A methionine flanked by a tyrosine and an isoleucine marks one helix of the site studied here, on a PqqD family protein from Pseudooceanicola. A second helix and neighbouring strands and loops complete the surface. The binder is a nanobody of 118 residues.

Target sequence, possibly one domain of the protein: MPYARSVAGYDLEAHSGGLILRARSGSTEHRLDRVSGLVYTFCDGRTSNCEIAGYLAMILGDAAPGPREMDRIITRLSLLGLVEVQPSASAA

Starting nanobody: QVQLVESGGGLVRPGGSLRLSCAASGSNLDFIPMGWYRQAPGKQRELVARIINNLFIDYADSVKGRFTISRDNAKNAVYLQMNSLKPEDTAVYYCNAANKADGGREYWGQGTQVTVSS

Co-folded model of the target and the binder:
């Protein structure tokens, strides 16, 4: 089961429309919608992408991402440099 | 099934502080959306604060800056730190949990009284 770990160096601001990530150095800013923002906040390298999907089902019900949408979200976060995808859990 | 037990209510003077705790037990508790609601006599129950994790948090406007909700998933507990209390904060405070994957079920504690008076 794949895992994702958030990349350090961002200050986070949650709001009604989602999550804003502001780099602590420089002026880089990323804006994530609410679902992608929720996924990001669970990416700790120790929670599998499958487990994250289960949490989103509990939080969002029928609006939760399905497996393909979950994969697309993780892939986009990785392409933006916000998470690192790994085949196994991070060491504590 | 989720059971919720509140504690920490009481009588306090205006400007004082209280910390409410809600202990959750049962199954499927990890990151179940939880929150605090309150109901004053003759008023409808209203949201005070809701938390998914320690980042996605919603507060009622009337408590922003004075109340802080937090969550400890290892203990299955949610906390409400209430500072700068005012007489209008007087109410019964209820812990709530809602699992949309579980048919949209909501769970409620029995409530804890908070009274702010001089």
């Amino acid at each position: 089961m794949p895992y994702a770990r958030s990349v350090a160096g961002y200050d986070l601001e949650a709001h009604s429309g989602g999550l804003i990530l502001r780099a602590r150095s420089g002026s880089t800013e990323h804006r994530l919608d609410r679902v992608s923002g929720l996924v990001y906040t669970f990416c700790d390298g120790r929670t599998s992408n499958c487990e994250i999907a289960g949490y989103l089902a509990m939080i969002l019900g029928d609006a939760a991402p399905g497996p393909r949408e979950m994969d697309r979200i993780i892939t986009r976060l990785s392409l933006l440099g916000l998470v690192e995808v790994q085949p196994s859990a991070s060491a504590a | 099934q989720v059971q919720l037990v509140e504690s920490g209510g009481g009588l306090v003077r205006p400007g004082g502080s209280l910390r409410l705790s809600c202990a959750a037990s049962g199954s499927n508790l990890d990151f179940i959306p939880m929150g605090w609601y309150r109901q004053a006599p003759g008023k409808q129950r209203e949201l005070v604060a809701r938390i998914i994790n320690n980042l996605f948090i919603d507060y009622a406007d009337s408590v922003k800056g004075r109340f802080t909700i937090s969550r400890d998933n290892a203990k299955n507990a949610v906390y409400l730190q209430m500072n700068s209390l005012k007489p209008e904060d007087t109410a019964v405070y209820y812990c709530n949990a809602a699992n949309k994957a579980d048919g949209g079920r909501e769970y409620w504690g029995q409530g804890t009284q908070v009274t702010v008076s001089s």

Every structure and outcome below comes from prediction, and none from measurement. Each step edits the incumbent, the best design so far, and is compared with it. Numbering runs sequentially along each chain and follows no antibody scheme.

## Step 1: F56P

F56P, in CDR2, is expected to reduce affinity sharply. In the starting design, the nanobody's F56 rests against target A14, G37, L38 and T41. With proline, no reliable binding pose emerges. Glycine and alanine leave room for a broad ring, which proline probably cannot fill, and proline also constrains the loop backbone.

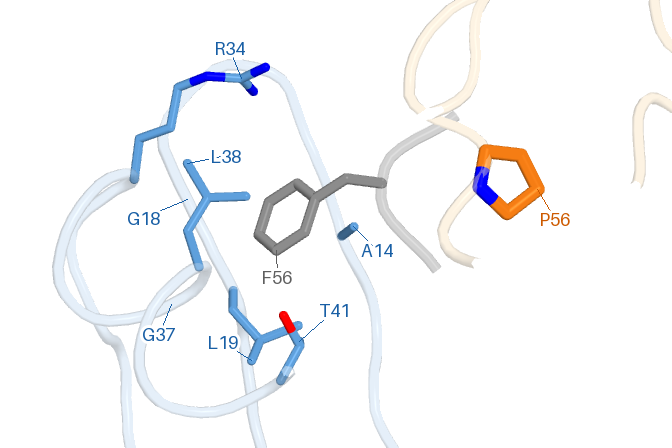
F56P is overlaid on the earlier pose near target A14, G37, L38 and T41, with the old side chain gray, the new one orange and target residues blue. Dashes in these pictures mark polar contacts in a single prediction; a bond that most other predictions lack is treated as absent in the text.

## Step 2: F31V/F56Y

F31V/F56Y scores below the incumbent. In CDR1, F31 lies against target F42 and Y55, whereas valine finds no lasting contact. The nanobody's Y56 stays on target A14, G37 and L38 and hydrogen-bonds to the backbone of the latter two, but leaves T41. The pose moves, and the cost could come from either edit.

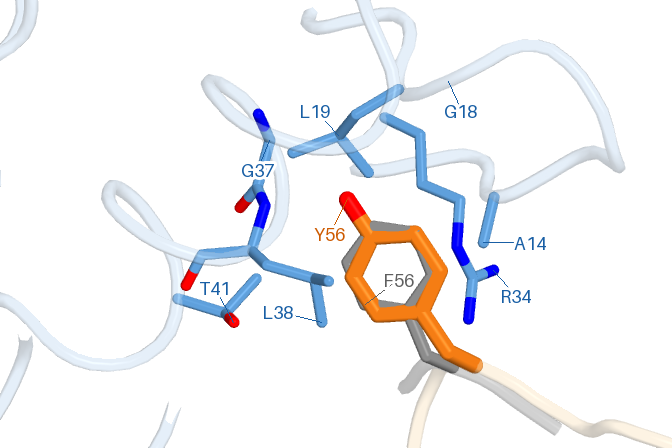
F56Y is shown with target A14, G37, L38 and T41.

## Step 3: P33R/L55F

P33R/L55F scores about level with the incumbent, which stays in place. The nanobody's P33 touches target I59, while arginine settles on no partner. Its residue 55 keeps target L12 and exchanges L19 for T41. In the shifted pose, binder I32 takes over from F31 on target F42 and Y55, so gains and losses may cancel.

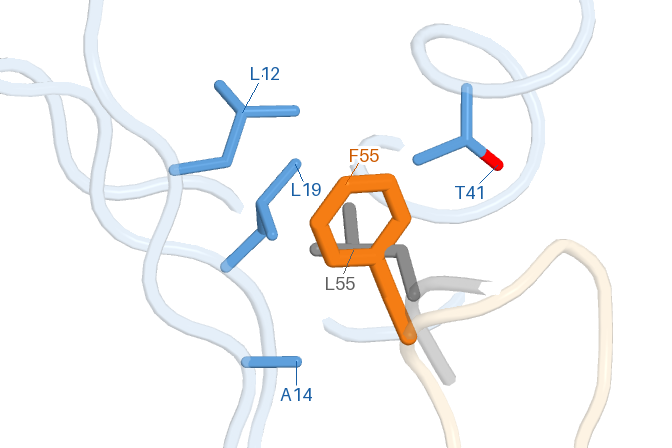
L55F is shown with target L12, A14, L19 and T41.

## Step 4: I52R/K100N

I52R/K100N is expected to reduce affinity greatly, and the complex can no longer be modelled with confidence. In the incumbent, I52 of CDR2 sits on target L38 and I59. K100 of CDR3 touches target L60 and forms a backbone-to-backbone hydrogen bond with M58. A charged arginine seems ill suited to two aliphatic neighbours, although the shorter side chain at 100 may also contribute.

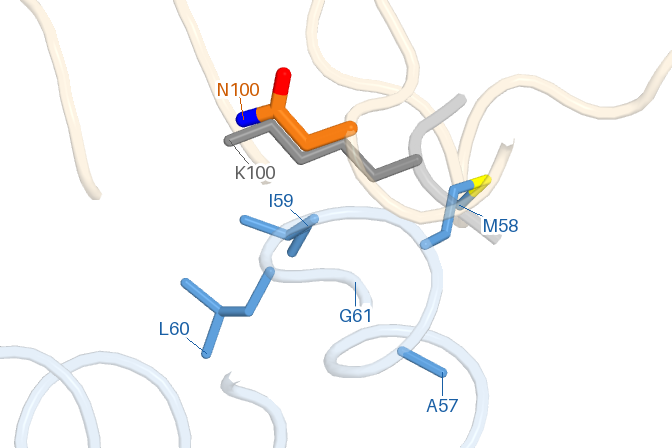
K100N is overlaid on the earlier pose beside target M58, I59 and L60.

## Step 5: L55I

L55I is expected to enhance affinity and becomes the incumbent. The nanobody's leucine touches target L12 and L19, whereas isoleucine lies against T41. The pose also changes: binder I32 replaces F31 on target F42 and Y55, and P33 reaches M58. In this arrangement, binder R50 hydrogen-bonds to the target I59 backbone, and K100 forms a salt bridge with target D44. Isoleucine branches closer to the backbone than leucine, so the benefit may come from how it seats the loop.

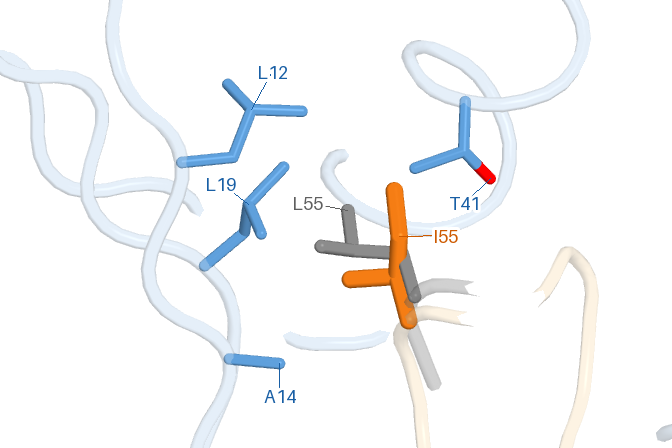
L55I is shown with target L12, A14, L19 and T41.

## Step 6: I32R

With I32R, the design scores below the incumbent. The nanobody's I32 nestles among target F42, Y55 and M58, but arginine only grazes Y55. Binder P33 moves onto part of this patch, while K100 loses its salt bridge to target D44 and its hydrogen bond to T47. This aromatic and methionine surface appears to prefer a compact nonpolar side chain to a long, charged one.

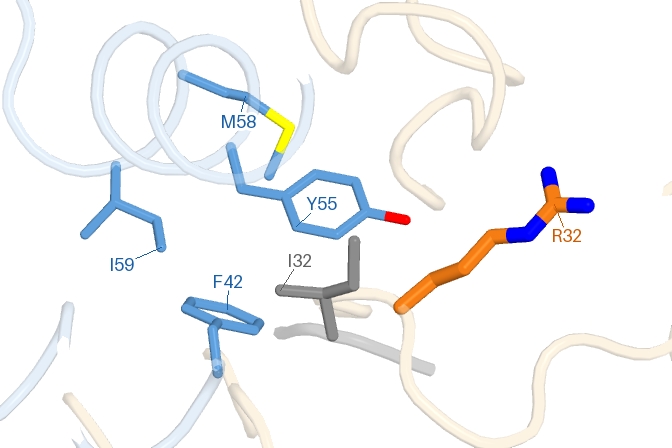
I32R is shown with target F42, Y55, M58 and I59.

## Step 7: R50Q/F56Y

R50Q/F56Y is expected to reduce affinity. Glutamine removes a positive charge from beside target R34, but also gives up the hydrogen bond to the I59 backbone. Binder Y56 bonds to the target L38 backbone while losing the contacts F56 makes with G18 and L19. The pose shifts, and binder I32 leaves its patch. Tyrosine at 56 has now appeared in two lower-scoring designs, though never alone.

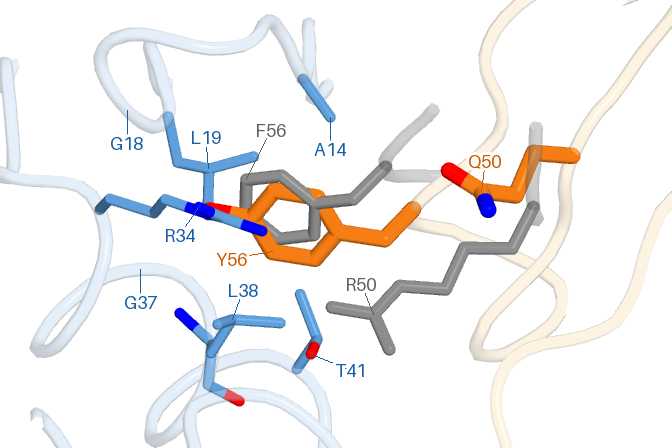
R50Q/F56Y is shown with target G18, L19, R34, G37 and L38.

## Step 8: I52T/F56K

I52T/F56K scores far below the incumbent and yields no dependable pose. The edits replace the isoleucine on target L38 and I59 and the ring that spans A14, G18, L19, G37, L38 and T41. Putting polar and charged groups on this largely nonpolar surface is a plausible cause, but their shares cannot be separated.

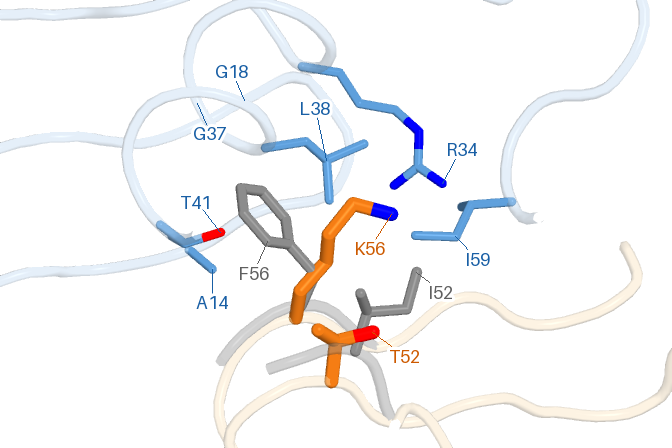
I52T/F56K is overlaid on the earlier pose near target A14, G37, L38, T41 and I59.

## Step 9: R50L/I52L

A large drop in affinity is predicted for R50L/I52L, with the binder's placement left uncertain. Leucine at 50 cannot donate arginine's hydrogen bond to the target I59 backbone. Leucine at 52 keeps the nonpolar character that suits target L38 and I59, but branches differently. The missing bond, the altered shape or both could be responsible.

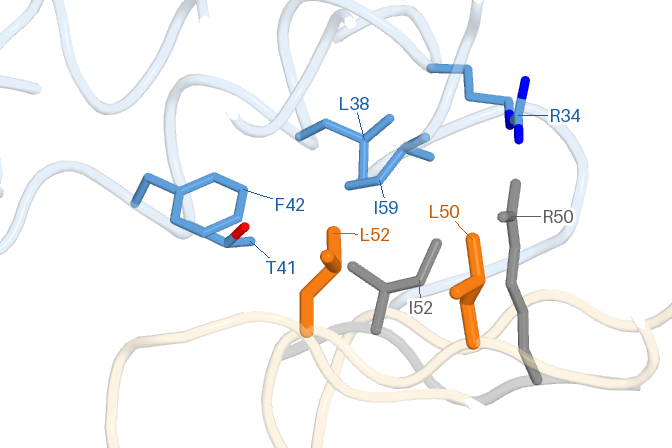
R50L/I52L is shown with target R34, L38, F42 and I59.

## Step 10: N54D/I57L

N54D/I57L scores below the incumbent. Neither CDR2 position holds a lasting contact with the target before or after editing, and the one loss is between binder I32 and target M58. The contacts do little to explain the result.

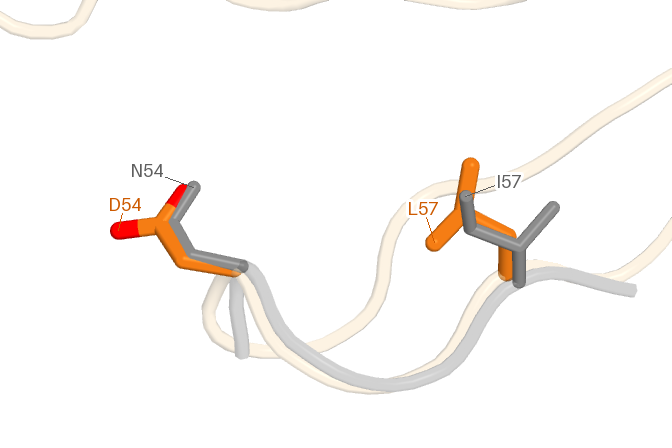
N54D/I57L is shown with no target residue close enough to draw.

## Step 11: R50F

R50F is expected to reduce affinity. Phenylalanine makes no stable contact, so the hydrogen bond to the target I59 backbone disappears. The pose shifts, and binder F31 again displaces I32 from target F42 and Y55. This single edit suggests that arginine's contribution outweighs any repulsion from target R34.

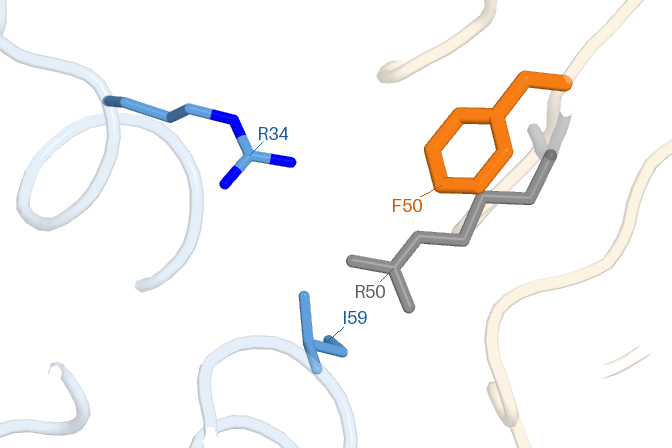
R50F is shown with target R34 and I59.

## Step 12: I52S/K100G

I52S/K100G scores well below the incumbent, with no trustworthy pose. Serine is too small to cover target L38 and I59 as isoleucine does. Glycine removes the side chain that pairs with target D44, hydrogen-bonds to T47 and lies along Y55. Every design edited at 52 has lacked a reliable pose, which suggests that isoleucine matters, but each has carried a second edit.

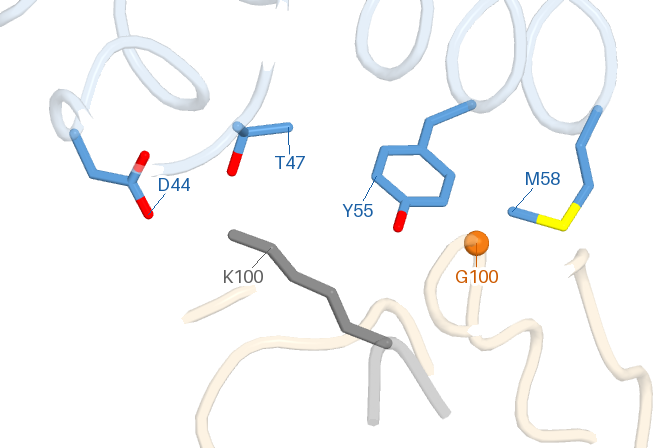
K100G is overlaid on the earlier pose near target D44, T47, Y55 and M58.

## Step 13: I55L/I57L

I55L/I57L is expected to reduce affinity. The restored leucine at binder position 55 touches target L12 as well as T41, and residue 57 remains off the interface. The pose slips back toward the starting arrangement, with binder F31 in place of I32 on target F42 and Y55. This agrees with step 5, although I57L, also present in step 10, may add to the loss.

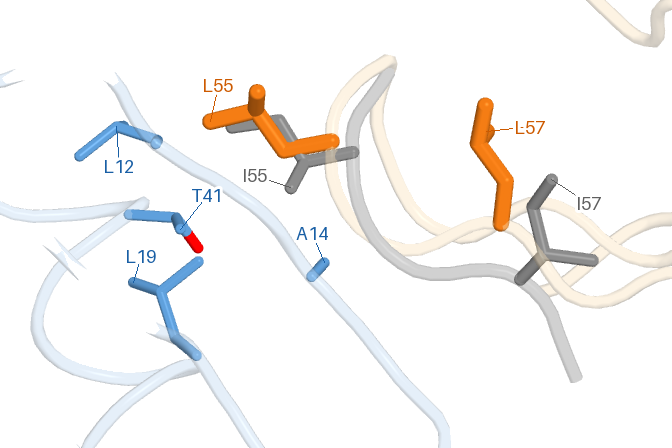
I55L/I57L is shown with target L12, A14, L19 and T41.

## Step 14: N53Q/E106Q

N53Q/E106Q scores above the incumbent and replaces it. In CDR2, N53 already hydrogen-bonds to target T41 and rests on T41 and F42. The longer glutamine keeps these contacts and adds a bond to the T41 backbone. In CDR3, E106 has no regular partner, whereas neutral Q106 lies against target M58. Binder I32 also reaches target I59, while I55 and F56 leave T41. Both edits add a contact, so neither can take sole credit.

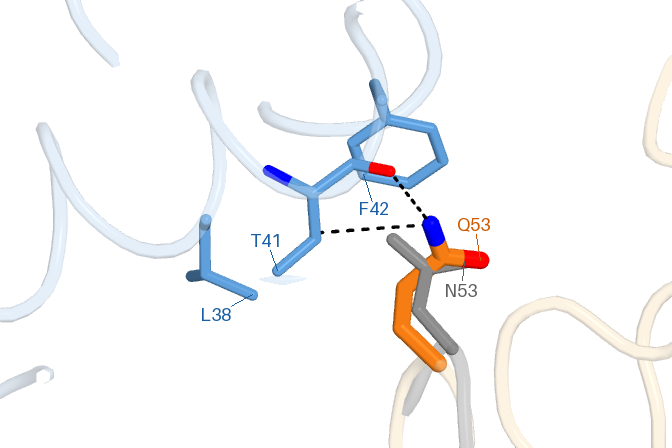
N53Q is shown with target L38, T41 and F42.

## Step 15: K100F

K100F is expected to reduce affinity severely. The new ring packs against target F42, Y55, M58 and I59, and the residue makes a backbone hydrogen bond with Y55. However, lysine's links to target D44 and T47 are gone, and binder I32 loses target Y55, M58 and I59. The ring apparently competes for a patch that is already occupied. Loss of the positive charge is common to all the replacements tried at 100.

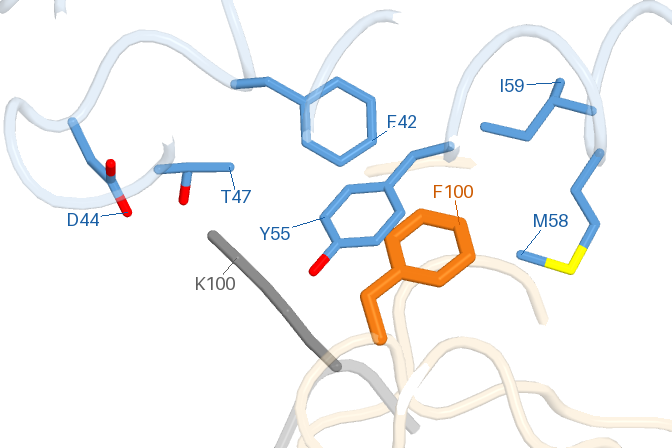
K100F is shown with target F42, D44, T47, Y55, M58 and I59.

## Step 16: R50V

R50V scores far below the incumbent. Valine touches target I59 but cannot hydrogen-bond to its backbone. The pose moves, and binder I32 and I52 both lose hold of I59. No replacement at 50 has kept arginine's bond, which supports the inference that it helps to position the nanobody.

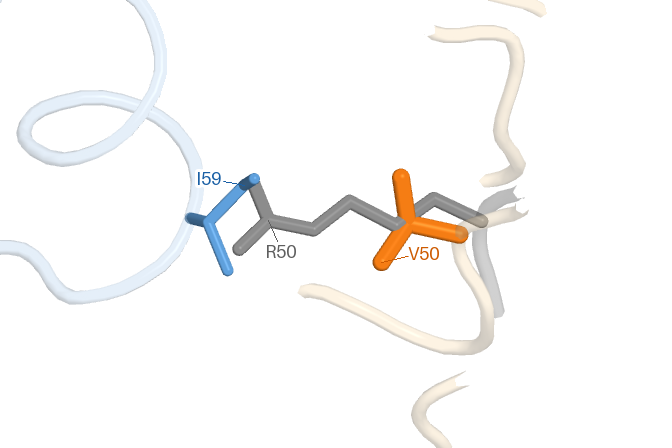
R50V is shown beside target I59, with the old binder overlaid on the new pose.

## Step 17: F31L/P33F

F31L/P33F is expected to enhance affinity and is carried forward. Binder residue 31 has no persistent contact as either phenylalanine or leucine. At 33, proline touches target M58, while phenylalanine covers both M58 and I59. Binder I32 gives up target M58, F56 gives up A14, and K100 no longer packs against T47. Broader nonpolar coverage by F33 is a reasonable explanation, but the edit is not tested alone.

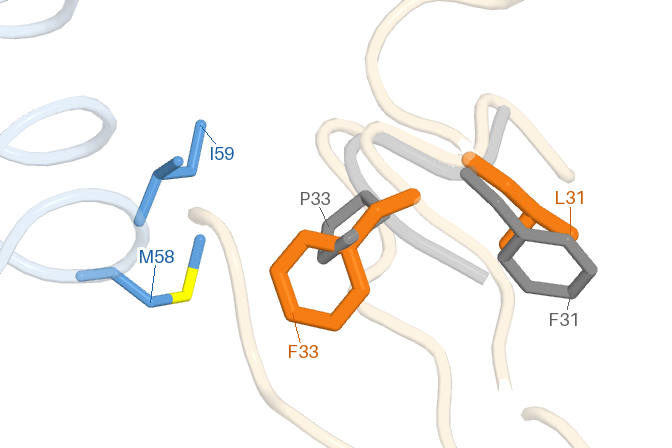
F31L/P33F is shown with target M58 and I59.

## The resulting design

The design from step 17 is the best overall. It carries F31L/P33F/N53Q/L55I/E106Q, scores far above the starting nanobody and has a confidently predicted interface.

Final nanobody: QVQLVESGGGLVRPGGSLRLSCAASGSNLDLIFMGWYRQAPGKQRELVARIIQNIFIDYADSVKGRFTISRDNAKNAVYLQMNSLKPEDTAVYYCNAANKADGGRQYWGQGTQVTVSS

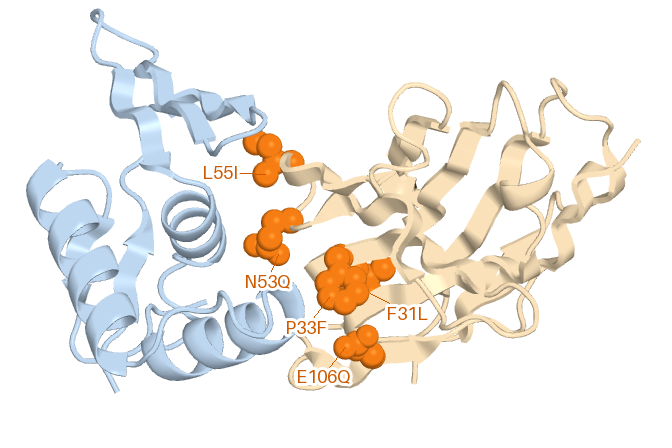
The final complex is shown with the target pale blue, the binder pale orange and the side chains that differ from the start as orange spheres.

## What the target wants

The predictions favor nonpolar coverage of the target's helices. Binder I32 serves target F42 and Y55, F33 covers M58 and I59, and I52 also rests on I59. Toward the strands, binder F56 lies over target G18, L19, G37 and L38, while I55 ends up against L12, E13 and L19. Isoleucine is preferred to leucine at 55. Support for the particular side chains at 33, 52 and 56 comes mostly from paired edits.

Around this core, the predictions favor long polar side chains with specific partners. Binder R50 bonds to the target I59 backbone despite the nearby R34, which forms a salt bridge with binder D58. Binder K100 pairs with target D44. Glutamines at 53 and 106, introduced together, bond to target T41 and lie against M58, respectively.

The changes to avoid, by these predictions, are arginine at 32, proline at 56, an aromatic ring at 100 and any loss of R50. Replacing I52 or placing a charge at 56 also looks risky. Added nonpolar contact appears to help only where it leaves the existing packing and polar anchors largely intact.